# A helical minibinder against mite acyl-coenzyme A thioesterase 13

A leucine in a surface loop offers a hydrophobic foothold on acyl-coenzyme A thioesterase 13 from spider mites (Tetranychidae). Beside it runs the target's N-terminal helix, nonpolar near its start and rich in lysine and arginine further along. A 68-residue minibinder was modelled with its first and third helices against this site.

Target sequence: MSTPVLSVIRTLMKKRIERDNFDKILEKVVITNAGQGKLTAEMIVGQEHSNRSQNIHGGLIATLIDVLSTLALASTDVESSPDLNNFTESASASVQLNVTYIRPVSVGQTLLIECNTLNRGRTMAYLSVDLFNKNDGKLIARGSHTKILFTKTHSE

Starting design: SKYEFSILKFMLREMKDMVEESGDPELIKRYYKVKKQVEKVGENVDPKMFNYFVKALDDIVDEVLANQ

The predicted pose of the binder on its target:
């Protein structure tokens, strides 16, 4: 069962996976909830996600933080749009991505990813992400993500 | 509702190119069948019909992605 906002966010993710070769590595991410600048997702760590030690690659954690927090932010755009017919995601660029790596996660284990929009102003958005090992509840990594928002043009 | 109808139109728009580019005549047929059903219901779509259409479109796209 999908909420209207979650349906839009999942569609944006699927489009990203289909269109952007780099983002295809995220195809196994399952977004479970989205709205009000928040997003939760899960992913089983596969071999394609791992380093030589059979733990999730640190670069992939950074990619998850980048992409999923951006979709969390996008949920605020969706909710502020009374008609999605001409909706497009707001243009933005990352200006800072910070990751603190705390614990490894092995192939076969499940990540639980929780994204929050801490604040969205006119020109800047401040986002946070916590990643947990769903199997034992322990914190894996914590990220902060700052984005500059470009002036919205009228959708046509 | 008007809002739910607009989301279905958004989904149809975003999925069109990937479905057509798949080259799978059965997936394309299913997509345009759903599109026509959504357009016929229009703003009268209720939550049950909304969930039905969302699942139908998600299934089509998931099959497109699986066949890549």
């Amino acid at each position: 069962m999908s909420t209207p906002v979650l349906s839009v966010i999942r569609t944006l993710m699927k489009k990203r996976i289909e269109r952007d070769n780099f983002d295809k590595i995220l195809e196994k991410v399952v977004i479970t909830n989205a709205g009000q600048g928040k997003l939760t997702a899960e992913m089983i760590v596969g071999q394609e996600h791992s380093n030589r030690s059979q733990n999730i690659h640190g670069g992939l954690i950074a990619t998850l933080i980048d992409v999923l927090s951006t979709l969390a932010l996008a949920s605020t755009d969706v909710e502020s749009s009374p008609d999605l017919n001409n909706f497009t995601e707001s243009a933005s660029a990352s200006v800072q991505l910070n990751v603190t790596y705390i614990r490894p996660v092995s192939v076969g284990q499940t990540l639980l990813i929780e994204c929050n929009t801490l604040n969205r102003g006119r020109t800047m958005a401040y986002l946070s992400v916590d990643l947990f090992n769903k199997n034992d509840g322990k914190l894996i990594a914590r990220g902060s993500h700052t984005k500059i928002l470009f002036t919205k043009t009228h959708s046509e | 509702s008007k809002y739910e109808f607009s989301i279905l139109k958004f989904m149809l728009r975003e999925m069109k190119d990937m479905v057509e580019e798949s080259g799978d005549p059965e997936l394309i047929k299913r997509y345009y069948k759903v599109k026509k059903q959504v357009e016929k219901v229009g703003e009268n779509v209720d939550p049950k019909m909304f969930n039905y259409f969302v699942k139908a479109l998600d299934d089509i796209v998931d099959e497109v992605l699986a066949n890549q």

All structures here were predicted, and every verdict on binding was computed from them rather than measured. Each mutant was built on the best design so far and compared with it.

## 1. Y3L and D17K

Binder Y3 rested against the target's loop leucine, L84, while binder D17 formed a salt bridge with target R19. The modelled interaction got much weaker. L3 only grazed L84, K17 found no steady partner, and binder S6 lost contact with target D83. Losing the aromatic ring, reversing the charge, or both could have been responsible.

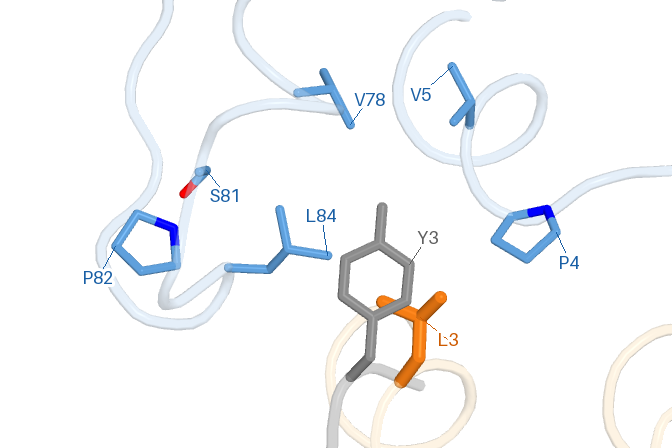
Y3L near target P4, P82 and L84, with the old side chain gray, the new one orange and target residues blue. Dashes in these pictures mark polar contacts in a single prediction; the text follows the consensus of the predictions, so the two can differ.

## 2. K9Q and R13A

Binder K9 lay against target N85, and binder R13 touched N86 while hydrogen-bonding to the backbone of N85 and F87. The predicted effect was strongly negative. Q9 brushed N85, but A13 held no contact. Alanine cannot replace arginine's long hydrogen-bond donor, which probably explained much of the loss.

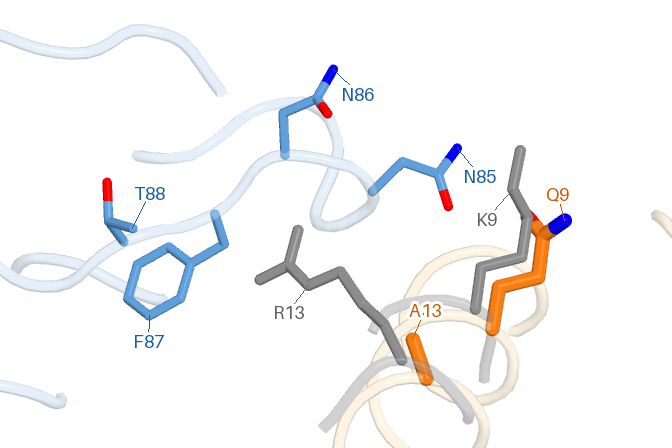
R13A and K9Q beside target N85, N86 and F87.

## 3. R13S and M15N

This mutant shortened the loop-binding R13 and replaced binder M15, which skimmed target T11. It came out far behind in the prediction. S13 had no steady contact, N15 remained marginal, and binder M18 lost target K15. Binder K9 gained a hydrogen bond to N85, evidently too little compensation. Serine was presumably too short to reach the loop backbone.

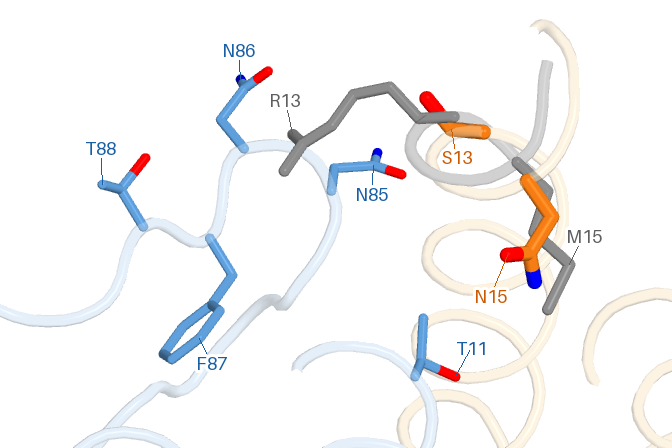
R13S and M15N with target T11, N85, N86 and F87.

## 4. Y3P

Proline alone replaced the binder tyrosine that leaned on target L84. By the model, binding became far less likely. P3 made no lasting contact, binder S6 lost its packing with D83 and L84, and binder F50 left target P4. Removing the ring, perhaps together with proline's backbone constraints, seemed to unsettle this whole end of the interface.

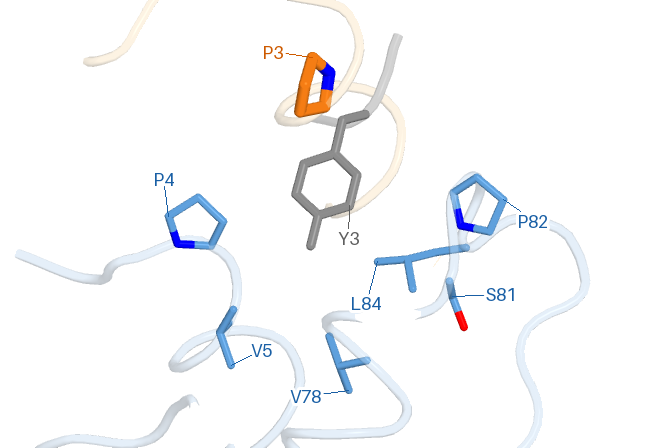
Y3P near target P4, P82 and L84.

## 5. K9Q and D58E

Binder K9 touched target N85, and D58, in the third helix, was salt-bridged to target K14. The modelled interaction got stronger, and both substitutions were carried forward. Q9 kept the N85 contact, whereas E58 only brushed target S7, R10 and K14. These contacts did not explain the gain, though the result pointed to R13A as the likely liability in mutant 2.

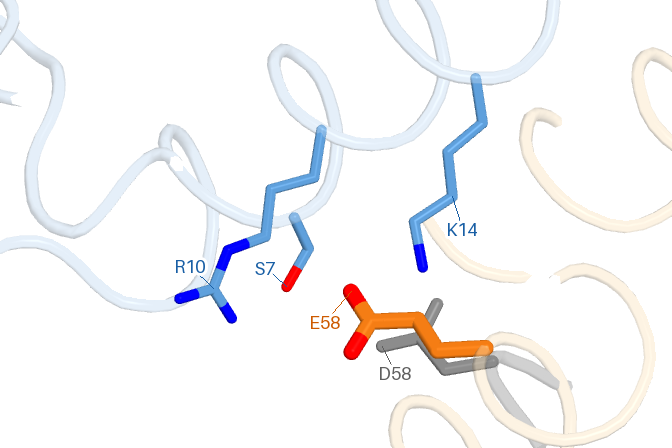
D58E facing target S7, R10 and K14.

## 6. E21I and L65Y

Binder E21 sat near the like-charged target E18, and binder L65 lay across K14 and E18. The pair was expected to hurt considerably. I21 scarcely reached E18, Y65 traded leucine's packing for a hydrogen bond to the K14 backbone, and binder M18 lost K15. The lost packing may have outweighed any relief from repulsion.

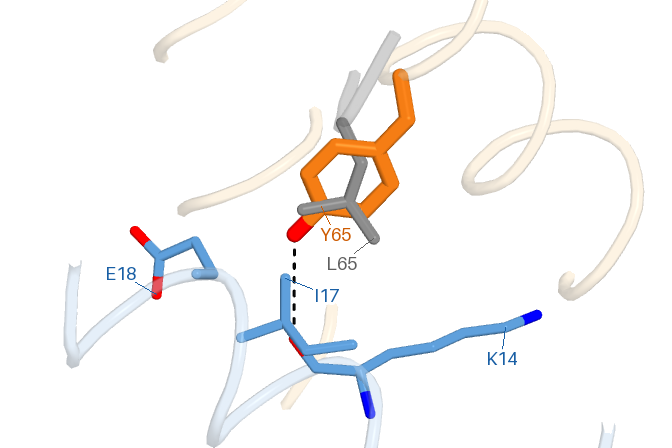
L65Y beside target K14, I17 and E18.

## 7. E21H and E58K

Two binder glutamates were replaced: E21, near target E18, and E58, lightly touching S7, R10 and K14. The prediction put this mutant far behind, and it yielded no reliable binding pose. Repulsion between the new lysine and target R10 and K14 was a plausible cause, but the histidine's share was unknown.

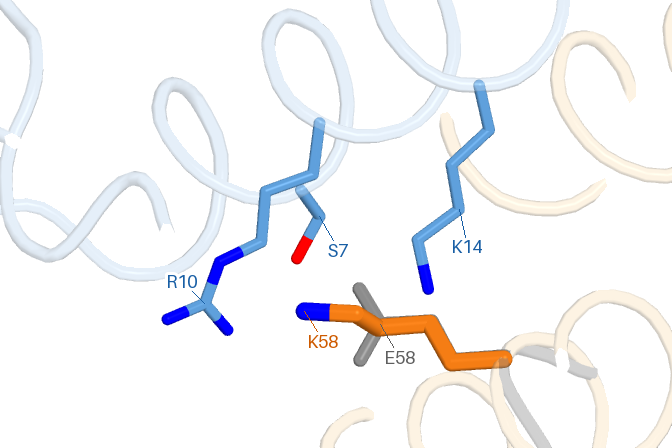
E58K near target S7, R10 and K14, with the mutant laid onto the earlier design's pose.

## 8. I7V

Binder I7 nestled among the target's nonpolar P4, V8 and L84. Trimming it to valine had a positive predicted effect, giving a new best design so far. V7 kept the same partners, and binder Y3 now reached P4 too. The smaller side chain may have let the surfaces settle closer together.

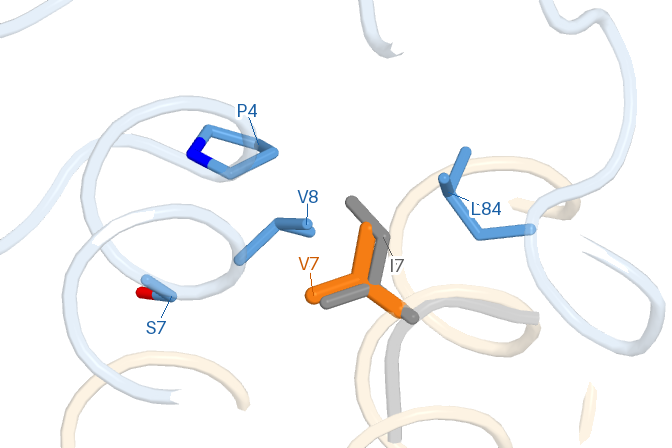
I7V among target P4, V8 and L84.

## 9. R13K and F50Q

Binder R13 bonded to the backbone of target N85 and F87, while binder F50 covered P4. The modelled interaction weakened. K13 held N85 but not F87, Q50 had no steady contact, and binder Y3 lost target P82. Lysine preserved the charge but lacked arginine's forked head, which likely mattered, as may the missing phenyl ring.

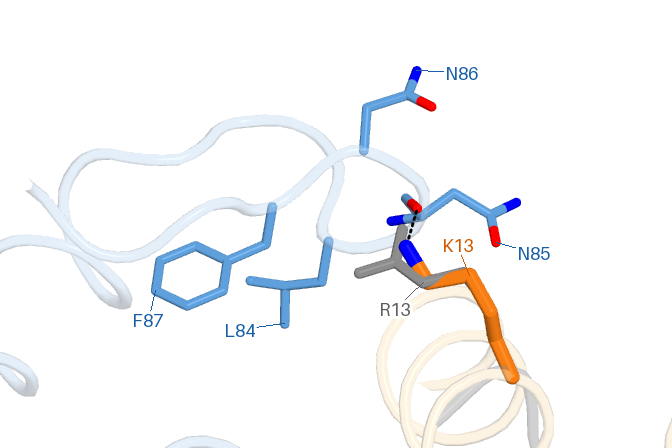
R13K beside target N85, N86 and F87.

## 10. E4M and M15F

Binder E4 and M15 made only glancing contact with target P4 and T11, respectively. The mutant came out ahead in the prediction, and both substitutions were kept. M4 stayed peripheral, but F15 lay against T11 and K14, and binder E58 also closed onto K14. A ring covering the lysine's hydrocarbon stem was an attractive explanation, although neither substitution was tested alone.

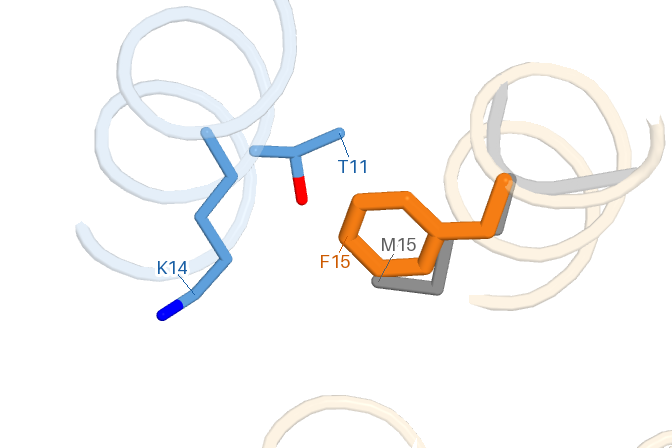
M15F beside target T11 and K14.

## 11. Y3F and D17E

By now binder Y3 contacted target P4, P82 and L84, and binder D17 had no steady partner. Predicted binding stayed about the same, so neither substitution was adopted. F3 retained P4 and L84 but not P82, and E17 remained unengaged. Set beside the leucine and proline mutants, this suggested that the ring mattered more than its hydroxyl.

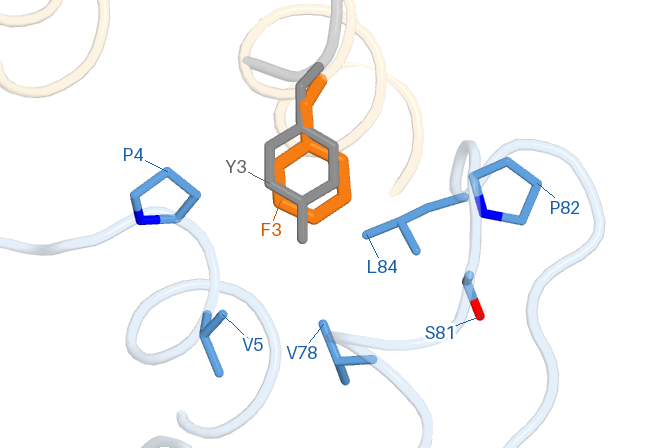
Y3F near target P4, P82 and L84.

## 12. E21K and V54M

Binder E21 still faced target E18, and binder V54 sat against S7. These substitutions were expected to hurt. K21 formed no lasting pair with E18, M54 contacted target S2 instead of S7, and binder E14 lost its salt bridge to K15. Methionine may have been too long for valine's place.

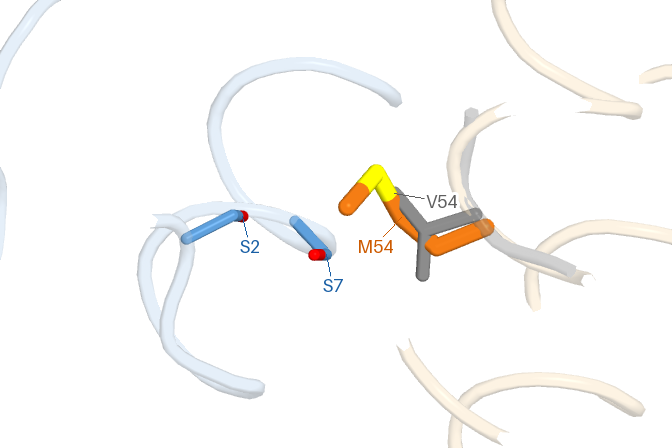
V54M near target S2 and S7.

## 13. E21A

Alanine alone replaced the binder glutamate near target E18. The predicted effect was essentially neutral, and E21 stayed. A21 made no steady contact. The like-charge pairing apparently cost little, which cast suspicion on the accompanying substitutions in mutants 6, 7 and 12.

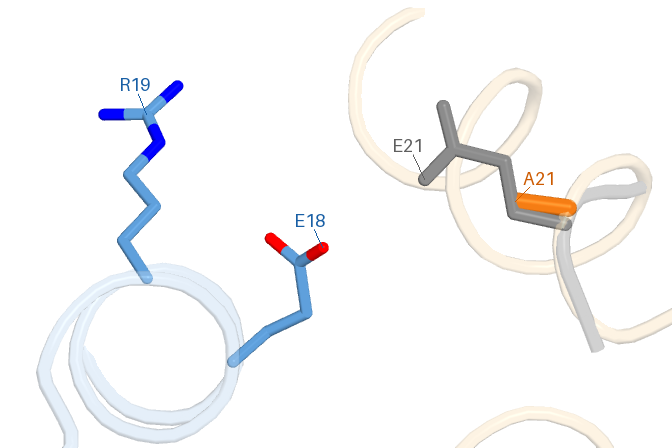
E21A near target E18 and R19.

## 14. M11S

Binder M11 only skirted target S7 and T11. With serine there, the model judged binding much less likely and found no dependable pose. Such faint contacts could not explain the collapse; methionine may instead have supported the packing of the binder's own helices.

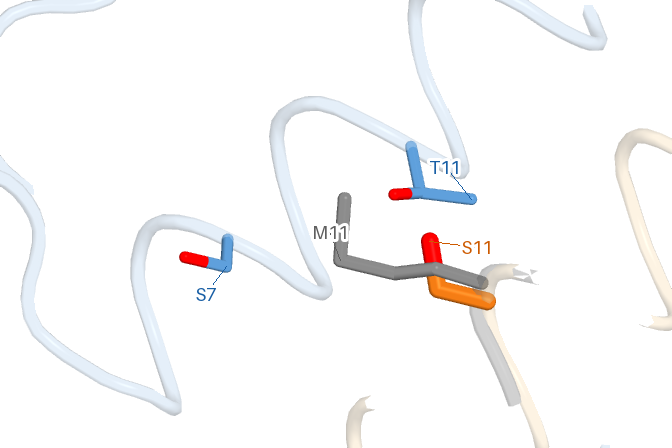
M11S near target S7 and T11, with the mutant laid onto the earlier design's pose.

## 15. V7I and F50S

Binder V7, among target P4, V8 and L84, reverted to isoleucine, while serine replaced F50 over P4. The predicted effect was negative. I7 kept valine's partners, S50 had none, and binder N51 lost its hydrogen bond to the target S2 backbone. Undoing mutant 8 and uncovering the proline could each have contributed.

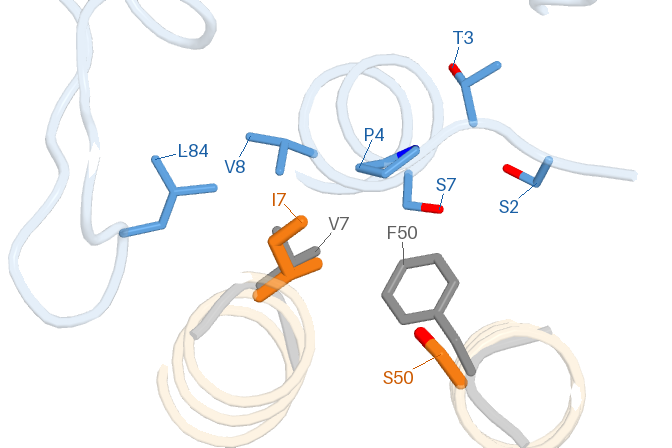
V7I and F50S near target S2, P4, V8 and L84.

## 16. F10L

Binder F10 spanned V8 and T11 on the target helix and L84 and F87 on the loop. Leucine made the modelled interaction weaker. L10 missed T11, binder Y3 lost P82, and binder S6 lost both D83 and its hydrogen bond to the L84 backbone. The broad ring probably helped seat its neighbours against the loop.

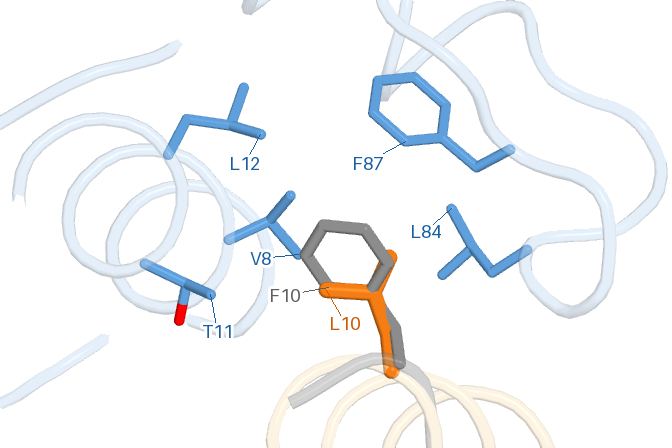
F10L among target V8, T11, L84 and F87.

## 17. F15A and E58T

Binder F15 covered target T11 and K14, while binder E58 lay along K14 and by now formed a salt bridge with R10. This mutant fell far behind in the prediction. A15 lost its contacts, and T58 merely grazed K14. Stripping both nonpolar cover and negative charge from this basic patch was the likely cause.

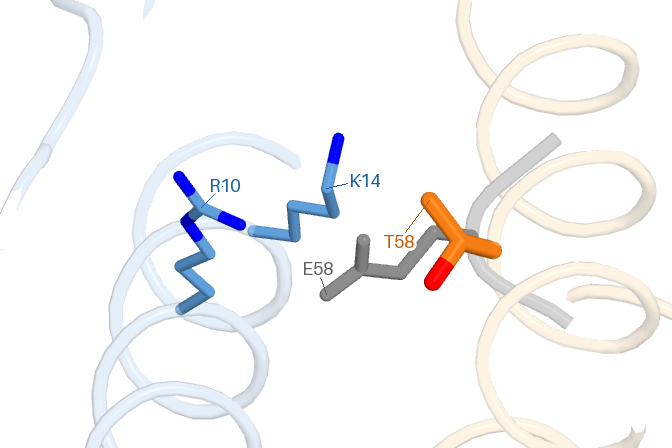
E58T facing target R10 and K14.

## What the predictions favor

The best design overall was mutant 10, carrying E4M, I7V, K9Q, M15F and D58E. It came out far ahead of the starting design, with a confidently predicted interface.

Final design: SKYMFSVLQFMLREFKDMVEESGDPELIKRYYKVKKQVEKVGENVDPKMFNYFVKALEDIVDEVLANQ

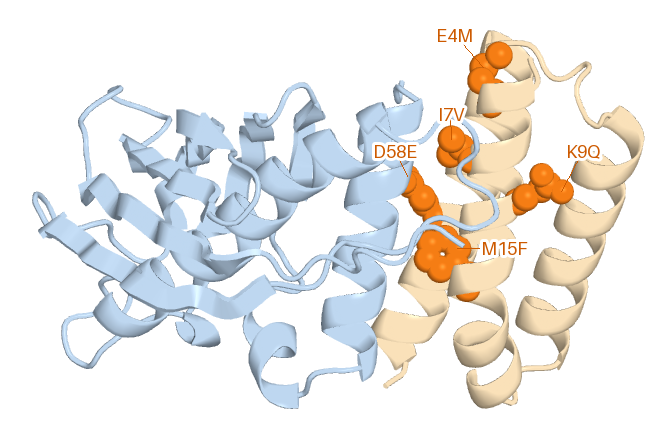
The final complex, with the target pale blue, the binder pale orange and side chains that differ from the start shown as orange spheres.

Around target P4, V8 and L84, the predictions favored aromatic rings at binder positions 3 and 10, a compact valine at 7, and probably phenylalanine at 50. The loop backbone at N85 and F87 was best served by arginine at binder position 13.

Along the target's basic helix, the preferred design placed glutamate at 58 against R10 and phenylalanine at 15 over T11 and K14, and retained leucine at 65. Support for these came from paired substitutions. Binder E14 and D62 supplied further salt bridges to K15 and K14, but were never varied.

Binder position 21 tolerated alanine. The predictions argued against shortening R13, losing the rings at 3 or 10, bringing positive charge toward target R10 and K14, or putting a small polar residue in place of binder M11, however slight its contact with the target.